Fitting an antibody Fv to a Pseudomonas DUF1652 protein

This site asks a binder to handle charge and grease at once. Arginines project from the target's strands and a neighbouring helix, close to a hydrophobic surface of valines and leucines, so charged and nonpolar partners must sit almost side by side.

The target is a DUF1652 domain-containing protein from Pseudomonas: MAGYGLSSLEIKALLERVFLPDLCRCISRDNDNMDLTLISAEDPSVYVRVPGISLRSLDSSRAIADLVAQVKGLLVARKEAVGLDLPRKMKK

The starting Fv is: VH: EVQLVESGGGLIQPGGSLRLSCSASEFDEDEAYETWVRQAPGKGLEWVSIIEIVGNTNYADSVKGRFSISRDDSRNTLYLQMNSLRAEDTAVYYCARRLVEVYLDGTVRVKEIWGQGTMVTVSS VL: QSALTQPPSASGSPGQSVTISCTGTRSDVGKYNPISWYQQHPGKAPKLIISENSNRQSGVPARFSGSKSGNRASLTVSGLQTEDEADYYCSSKARKTGTYVFGTGTKVTVL

Backbone model:
Amino acid sequence: MAGYGLSSLEIKALLERVFLPDLCRCISRDNDNMDLTLISAEDPSVYVRVPGISLRSLDSSRAIADLVAQVKGLLVARKEAVGLDLPRKMKK
Amino acid sequence: EVQLVESGGGLIQPGGSLRLSCSASEFDEDEAYETWVRQAPGKGLEWVSIIEIVGNTNYADSVKGRFSISRDDSRNTLYLQMNSLRAEDTAVYYCARRLVEVYLDGTVRVKEIWGQGTMVTVSS
Amino acid sequence: QSALTQPPSASGSPGQSVTISCTGTRSDVGKYNPISWYQQHPGKAPKLIISENSNRQSGVPARFSGSKSGNRASLTVSGLQTEDEADYYCSSKARKTGTYVFGTGTKVTVL
Repeated sequence: MAGYGLSSLEIKALLERVFLPDLCRCISRDNDNMDLTLISAEDPSVYVRVPGISLRSLDSSRAIADLVAQVKGLLVARKEAVGLDLPRKMKK
Repeated sequence: EVQLVESGGGLIQPGGSLRLSCSASEFDEDEAYETWVRQAPGKGLEWVSIIEIVGNTNYADSVKGRFSISRDDSRNTLYLQMNSLRAEDTAVYYCARRLVEVYLDGTVRVKEIWGQGTMVTVSS
Repeated sequence: QSALTQPPSASGSPGQSVTISCTGTRSDVGKYNPISWYQQHPGKAPKLIISENSNRQSGVPARFSGSKSGNRASLTVSGLQTEDEADYYCSSKARKTGTYVFGTGTKVTVL
């Protein structure tokens, strides 16, 4: 357990809530690693799958918040990569 | 190593039905695109159908209303139900899976595997 | 009636470069969505070699490269080798319908 005091199941449950309304699926490969899939609620054909996230690296509230920001950023980048020309969405 | 194997092809008369199966040697819990692609003898590739990560489906206009894609995740098997078959449906049918991985540094890795194909012949 | 048009054939001698074009003929195909490239040897299933315009797949030699500008994508094989003799297809998603399209195909011959 990291200094945050959460078990791996509690970390996964937290992550699944934090990303709502986007759907987060966390799958354990072993006791130390998980794969995270974040699926856009707005367009479920758009998603990111991040393999091999170290559970031990999620040892503080800051580490968890940094992961959340990174994965949200990856989803935004993925939306742009597969739909760069969508007329309803302006890039910055 | 994951391998895809199609089965269920054969000779059928126009108006008949066939169900194609696509089995994986092992199932990866990761979400993937699953597709059917066909190739008439001596012709190019034609996309037939897709089932996407959350289960939504789409079809080529030429087969819409006649073909139905589905999967059984517990059996790691993809299906194509083909009804009201026509001579122009004659082709080798391939199944394929695409997995897209995105690393925290932004690197994207795509893995795509194909089966060997199963022949469907629609002839009177 | 593919919305992605390719030349029917291309050829080169060993060591030369061959470039295959893939041009979208409809406003919703080939211009905005990414292009994939496939290689198919006779009697074999297609193999993905380039995804997302230019992303070379694992195990694909560096002599294969892809690019895209507007509604035209290109696959270049530099340093052509005899095993590169195959059929090549581009593919993309049709934005309007969410359906997928393969190009008309190009047979590459190594002289």

All structures and binding outcomes here are predictions from modelled complexes, not measurements. Binder residues are marked HC or LC (heavy or light chain), unmarked residues are the target's, and numbering runs sequentially along each chain. Each round mutates the best design so far, the parent.

At the outset, HC Val102 and HC Leu104 of CDR-H3 lie against the target's strand and helix. HC Glu31, HC Glu101 and LC Glu52 pair with Arg25, Arg49 and Arg78, respectively.

Round 1 swaps in HC E29M + LC Y32N, leaving an equally good predicted binder. Neither original residue, in CDR-H1 and CDR-L1, holds a steady contact. HC Met29 finds none either, while LC Asn32 rests on Gly83 and HC Tyr33 picks up Ser45 and Tyr47. The added contacts bring no net benefit, and the parent stays.

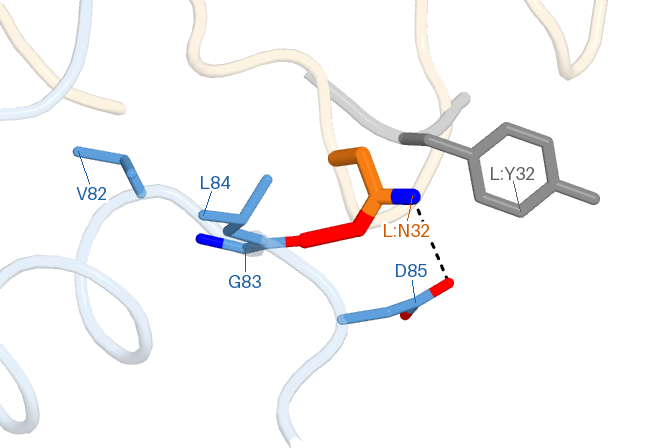
LC Y32N near Val82 and Gly83, with the old binder overlaid on the new pose, the old side chain gray, the new one orange and target residues blue. The close-ups each come from a single predicted structure, whose polar contacts are dashed; some don't hold up in repeat predictions, and the text doesn't count them.

Round 2 builds HC L99K + HC V108G, the weaker binder in the model. In CDR-H3, HC Leu99 lies against Arg49, whereas the lysine only grazes Tyr47. The glycine gives up a faint touch on Arg78. A positive charge near arginine is plausibly unwelcome, though either mutation could be responsible.

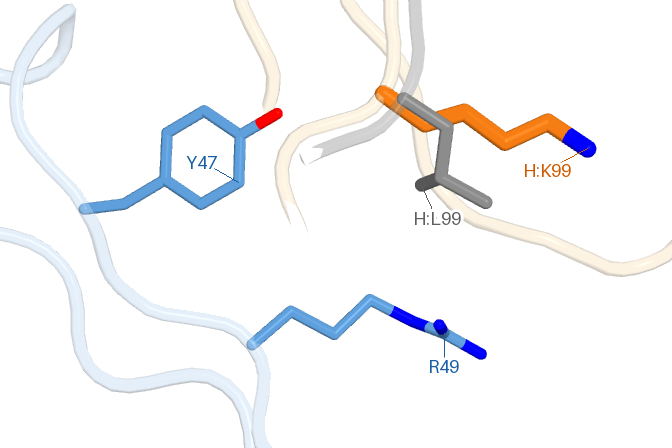
HC L99K with Tyr47 and Arg49.

Round 3 tries HC Y103L + HC L104G, which is predicted to bind far worse. In the parent, HC Tyr103 covers Pro51 and HC Leu104 nestles among Val50, Leu67 and Gln70. The variant has no reliable pose, but stripping this much nonpolar surface from CDR-H3 probably removes an anchor.

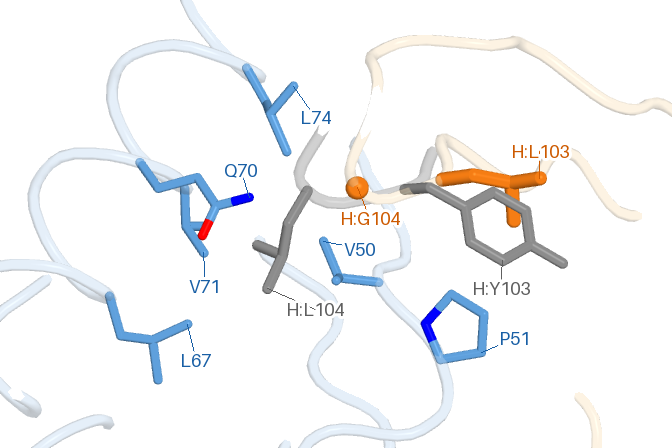
HC Y103L + HC L104G with Val50, Pro51, Leu67 and Gln70.

Where HC V102I + LC E52S is made, in round 4, computed affinity falls steeply. The isoleucine keeps valine's contacts with Val48 and Leu74 and its backbone hydrogen bond to Arg49. In CDR-L2, the serine cannot replace glutamate's salt bridge to Arg78. The lost bridge is the visible change, but the extra bulk may also cost something.

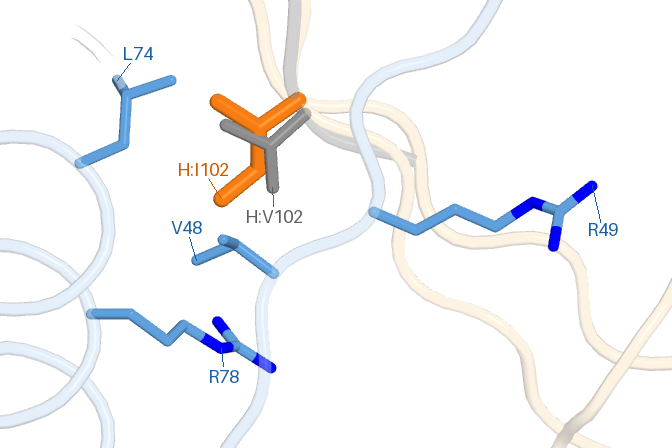
HC V102I with Val48, Arg49 and Leu74.

With LC R95Y, in round 5, the modelled complex seems more tightly bound. The CDR-L3 arginine lay against Leu86; the tyrosine instead settles on Val46 and Val82, and HC Glu31 gains a contact with Ile27. An aromatic ring presumably suits two valines better than a charged group does. This becomes the parent.

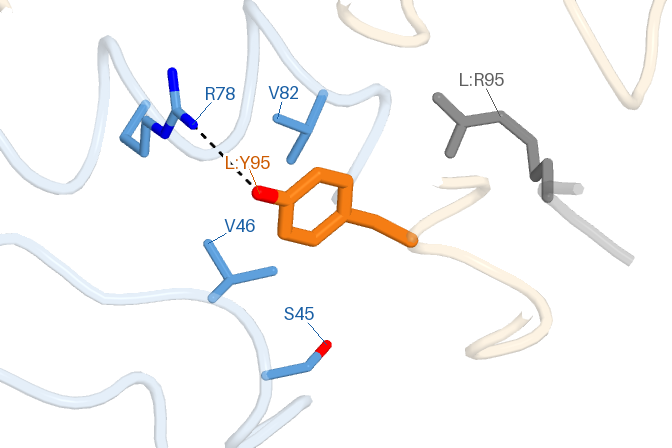
LC R95Y near Val46 and Val82, with the old binder overlaid on the new pose.

Introduced in round 6, LC Y32V has essentially no effect on predicted binding. In this parent LC Tyr32 reaches Val82, Gly83 and Leu86, and the valine keeps only Leu86, while the HC Val100 backbone gains a hydrogen bond to Tyr47. The ring appears dispensable, and the parent is unchanged.

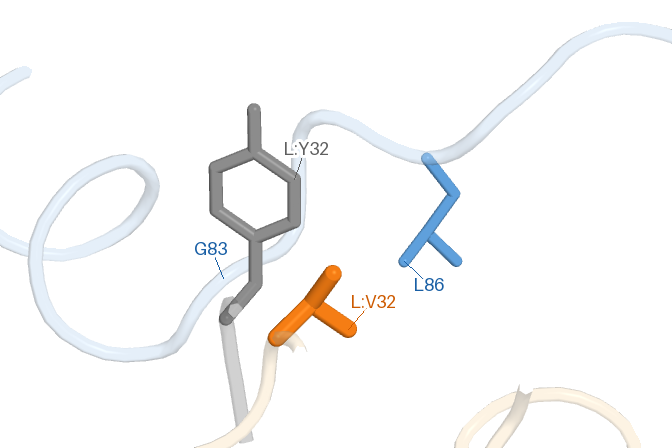
LC Y32V near Gly83 and Leu86, with the old binder overlaid on the new pose.

Round 7 swaps in HC E52Q + HC L104D, leaving a much weaker predicted binder. HC Glu52, in CDR-H2, had rested on Ser45, and the variant cannot be placed with confidence. I suspect the aspartate, since burying a carboxylate by Val50 and Leu67 would be expensive, but the pair does not isolate it.

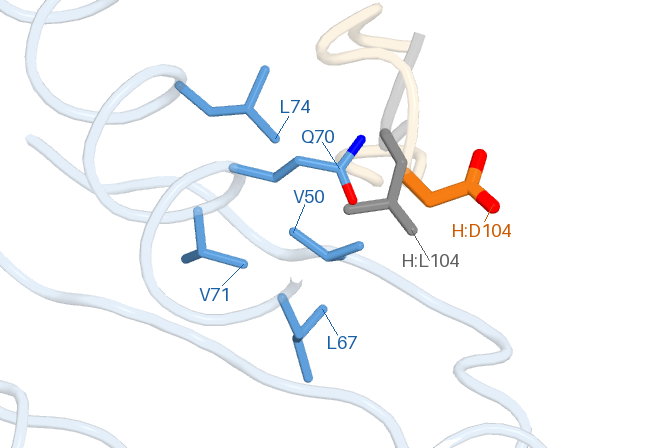
HC L104D among Val50, Leu67 and Gln70, with the variant overlaid on the earlier pose.

Round 8 builds HC V100T + HC E101D, the stronger binder in the model. Like the glutamate, HC Asp101 pairs with Arg49 and lies against Pro51. HC Val100 brushed Tyr47, Arg49 and Arg78, and the threonine brushes only Arg49. A shorter acid may hold the bridge with less freedom to lose, but the contacts do not explain the gain. Both mutations are carried forward.

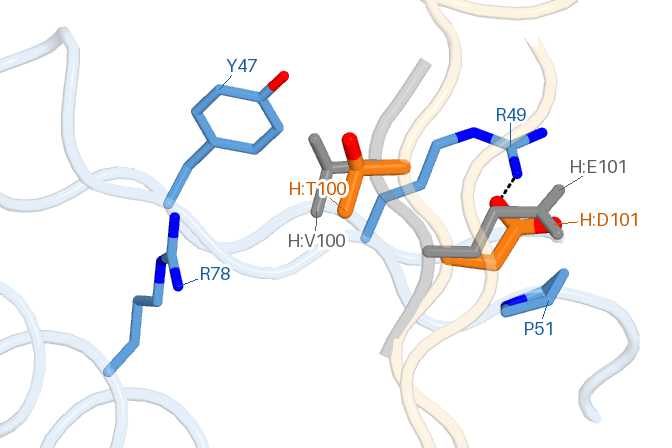
HC V100T + HC E101D with Tyr47, Arg49, Pro51 and Arg78.

Round 9 tries HC V102L, which is predicted to bind far worse. The contacts offer no explanation, since Val48, Leu74 and the backbone bond to Arg49 are all retained. With the isoleucine variant also faring badly, I infer a space sized closely to valine.

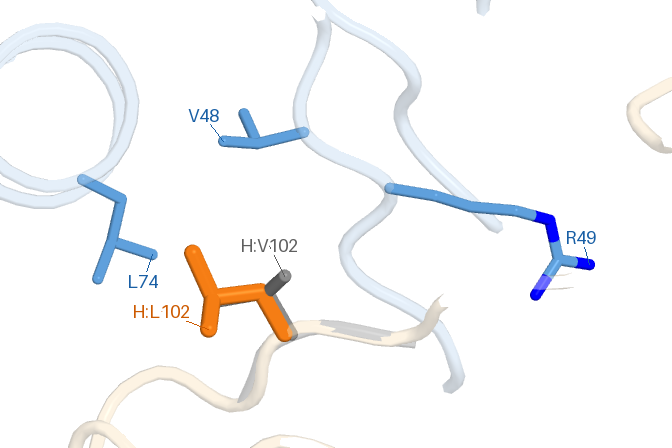
HC V102L with Val48, Arg49 and Leu74.

Where LC Y32K is made, in round 10, computed affinity slips. The lysine keeps Gly83 but loses Val82. LC Tyr95 also leaves Val82 and HC Glu31 trades Ile27 for closer packing on Thr37, while LC Lys93 gains a salt bridge to Asp43. Because valine was tolerated here, the charge or this wider rearrangement is a likelier cause than the missing ring.

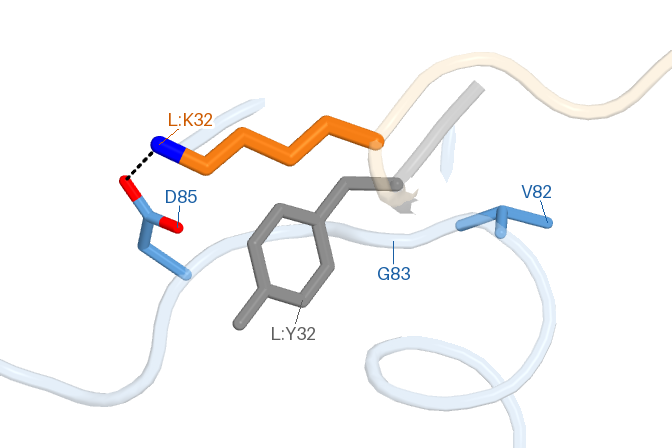
LC Y32K near Val82, Gly83 and Asp85, with the old binder overlaid on the new pose.

With HC L99Q + HC L104V, in round 11, the modelled complex seems far more loosely bound. The glutamine still lies against Arg49, but the valine only skims Val50, Gln70 and Leu74 and no longer reaches Leu67. HC Glu31 also loses its hydrogen bond to Thr37. Being hydrophobic is probably not enough at HC position 104 without leucine's reach.

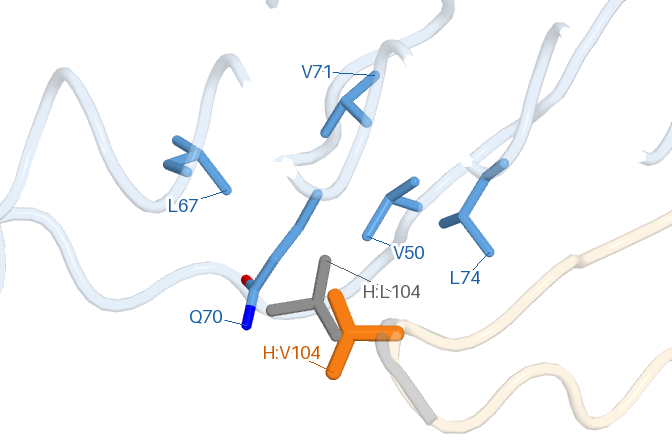
HC L104V with Val50, Leu67, Gln70 and Leu74.

Introduced in round 12, HC D30E + LC Y95H impairs predicted binding. HC Asp30, in CDR-H1, bridges Arg29 and Arg49 despite the nearby negative charge of Asp35, whereas the longer glutamate scarcely meets either arginine. The histidine loses tyrosine's hold on Val82. Either loss could account for the result.

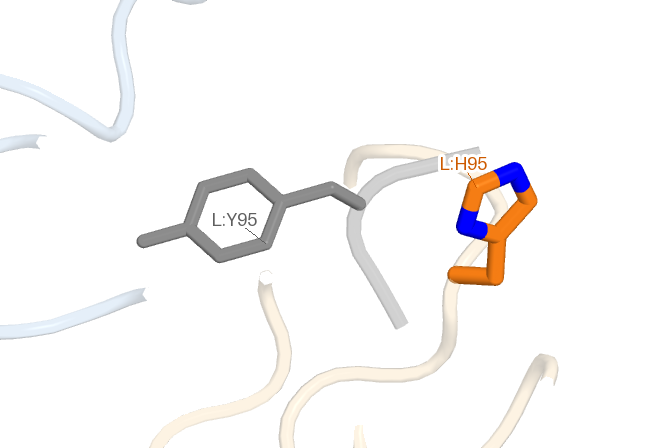
LC Y95H, with the old binder overlaid on the new pose and no target residue close enough to draw.

Round 13 swaps in LC Y32M, leaving an equally good predicted binder. Methionine keeps Gly83 and drops Val82, as lysine did, yet without the penalty, so that contact seems to matter little at this position. The parent stays.

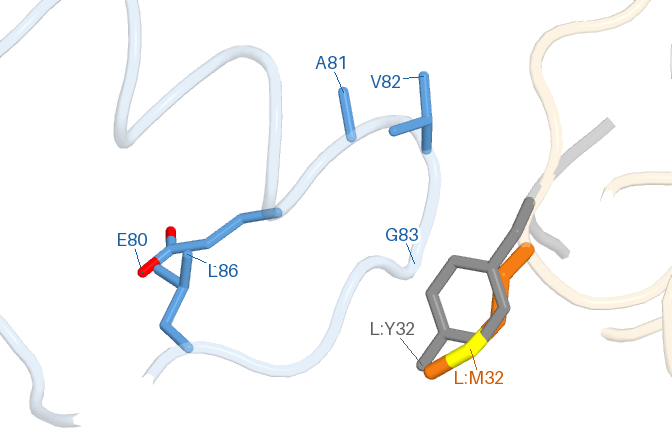
LC Y32M near Val82, Gly83 and Leu86.

Round 14 builds HC Y33E, the stronger binder in the model. The CDR-H1 tyrosine only grazed Tyr47, while the glutamate hydrogen-bonds to it, and HC Glu52 gains a hydrogen bond to Ser45. A carboxylate is a good acceptor for a phenolic hydroxyl, which likely helps. This becomes the parent.

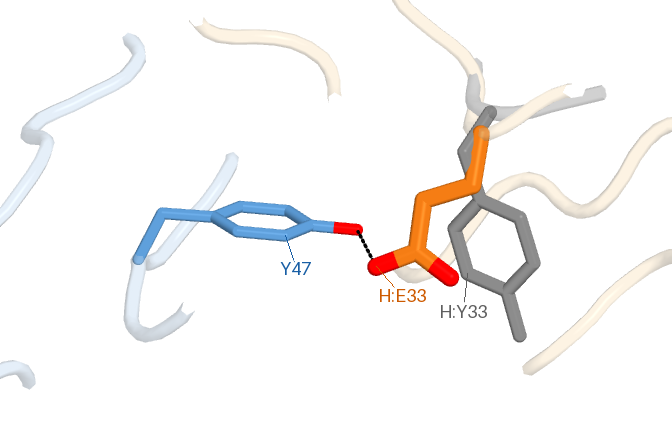
HC Y33E with Tyr47.

Round 15 tries HC E31Y + LC E52G, which is predicted to bind far worse. The tyrosine lies on Arg25, Ile27 and Thr37 but forfeits the Arg25 salt bridge and the Thr37 hydrogen bond. The glycine abandons Arg78. Hydrogen bonds from HC Glu52 to Ser45 and the HC Ile53 backbone to Arg25 also go, as does the LC Pro34 contact with Val82. Added packing apparently cannot repay these combined losses.

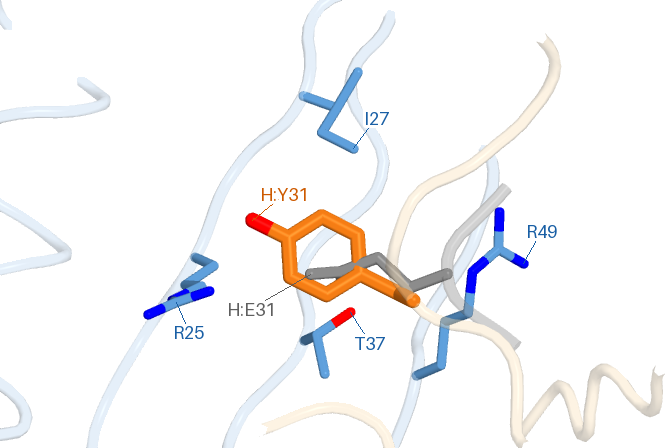
HC E31Y with Arg25, Ile27 and Thr37.

The best design is therefore the round 14 variant, carrying HC Y33E + HC V100T + HC E101D + LC R95Y. It has a confidently modelled interface and is predicted to bind far better than the start: VH: EVQLVESGGGLIQPGGSLRLSCSASEFDEDEAEETWVRQAPGKGLEWVSIIEIVGNTNYADSVKGRFSISRDDSRNTLYLQMNSLRAEDTAVYYCARRLTDVYLDGTVRVKEIWGQGTMVTVSS VL: QSALTQPPSASGSPGQSVTISCTGTRSDVGKYNPISWYQQHPGKAPKLIISENSNRQSGVPARFSGSKSGNRASLTVSGLQTEDEADYYCSSKAYKTGTYVFGTGTKVTVL

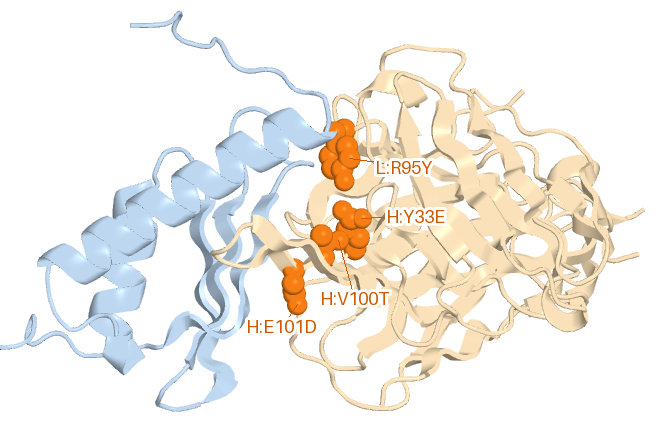
The final complex, with the target pale blue, the binder pale orange and the side chains that differ from the start as orange spheres.

For this target, the predictions favor a closely fitted hydrophobic CDR-H3: valine at HC 102 against Val48 and Leu74, tyrosine at HC 103 over Pro51, and leucine at HC 104 reaching Val50 and Leu67. Around it they favor acids facing the arginines, with HC Asp30 at Arg29 and Arg49, HC Glu31 at Arg25, HC Asp101 (alongside HC Thr100) at Arg49, and LC Glu52 at Arg78. Much of this rests on paired mutations. Single mutations support the HC valine directly, along with glutamate at HC 33 for Tyr47 and tyrosine at LC 95 for Val46 and Val82. LC 32 accepts several neutral side chains. The changes to avoid are enlarging HC Val102, shortening or charging HC Leu104, removing the arginines' acidic partners, and placing lysine at LC 32 or, less certainly, HC 99.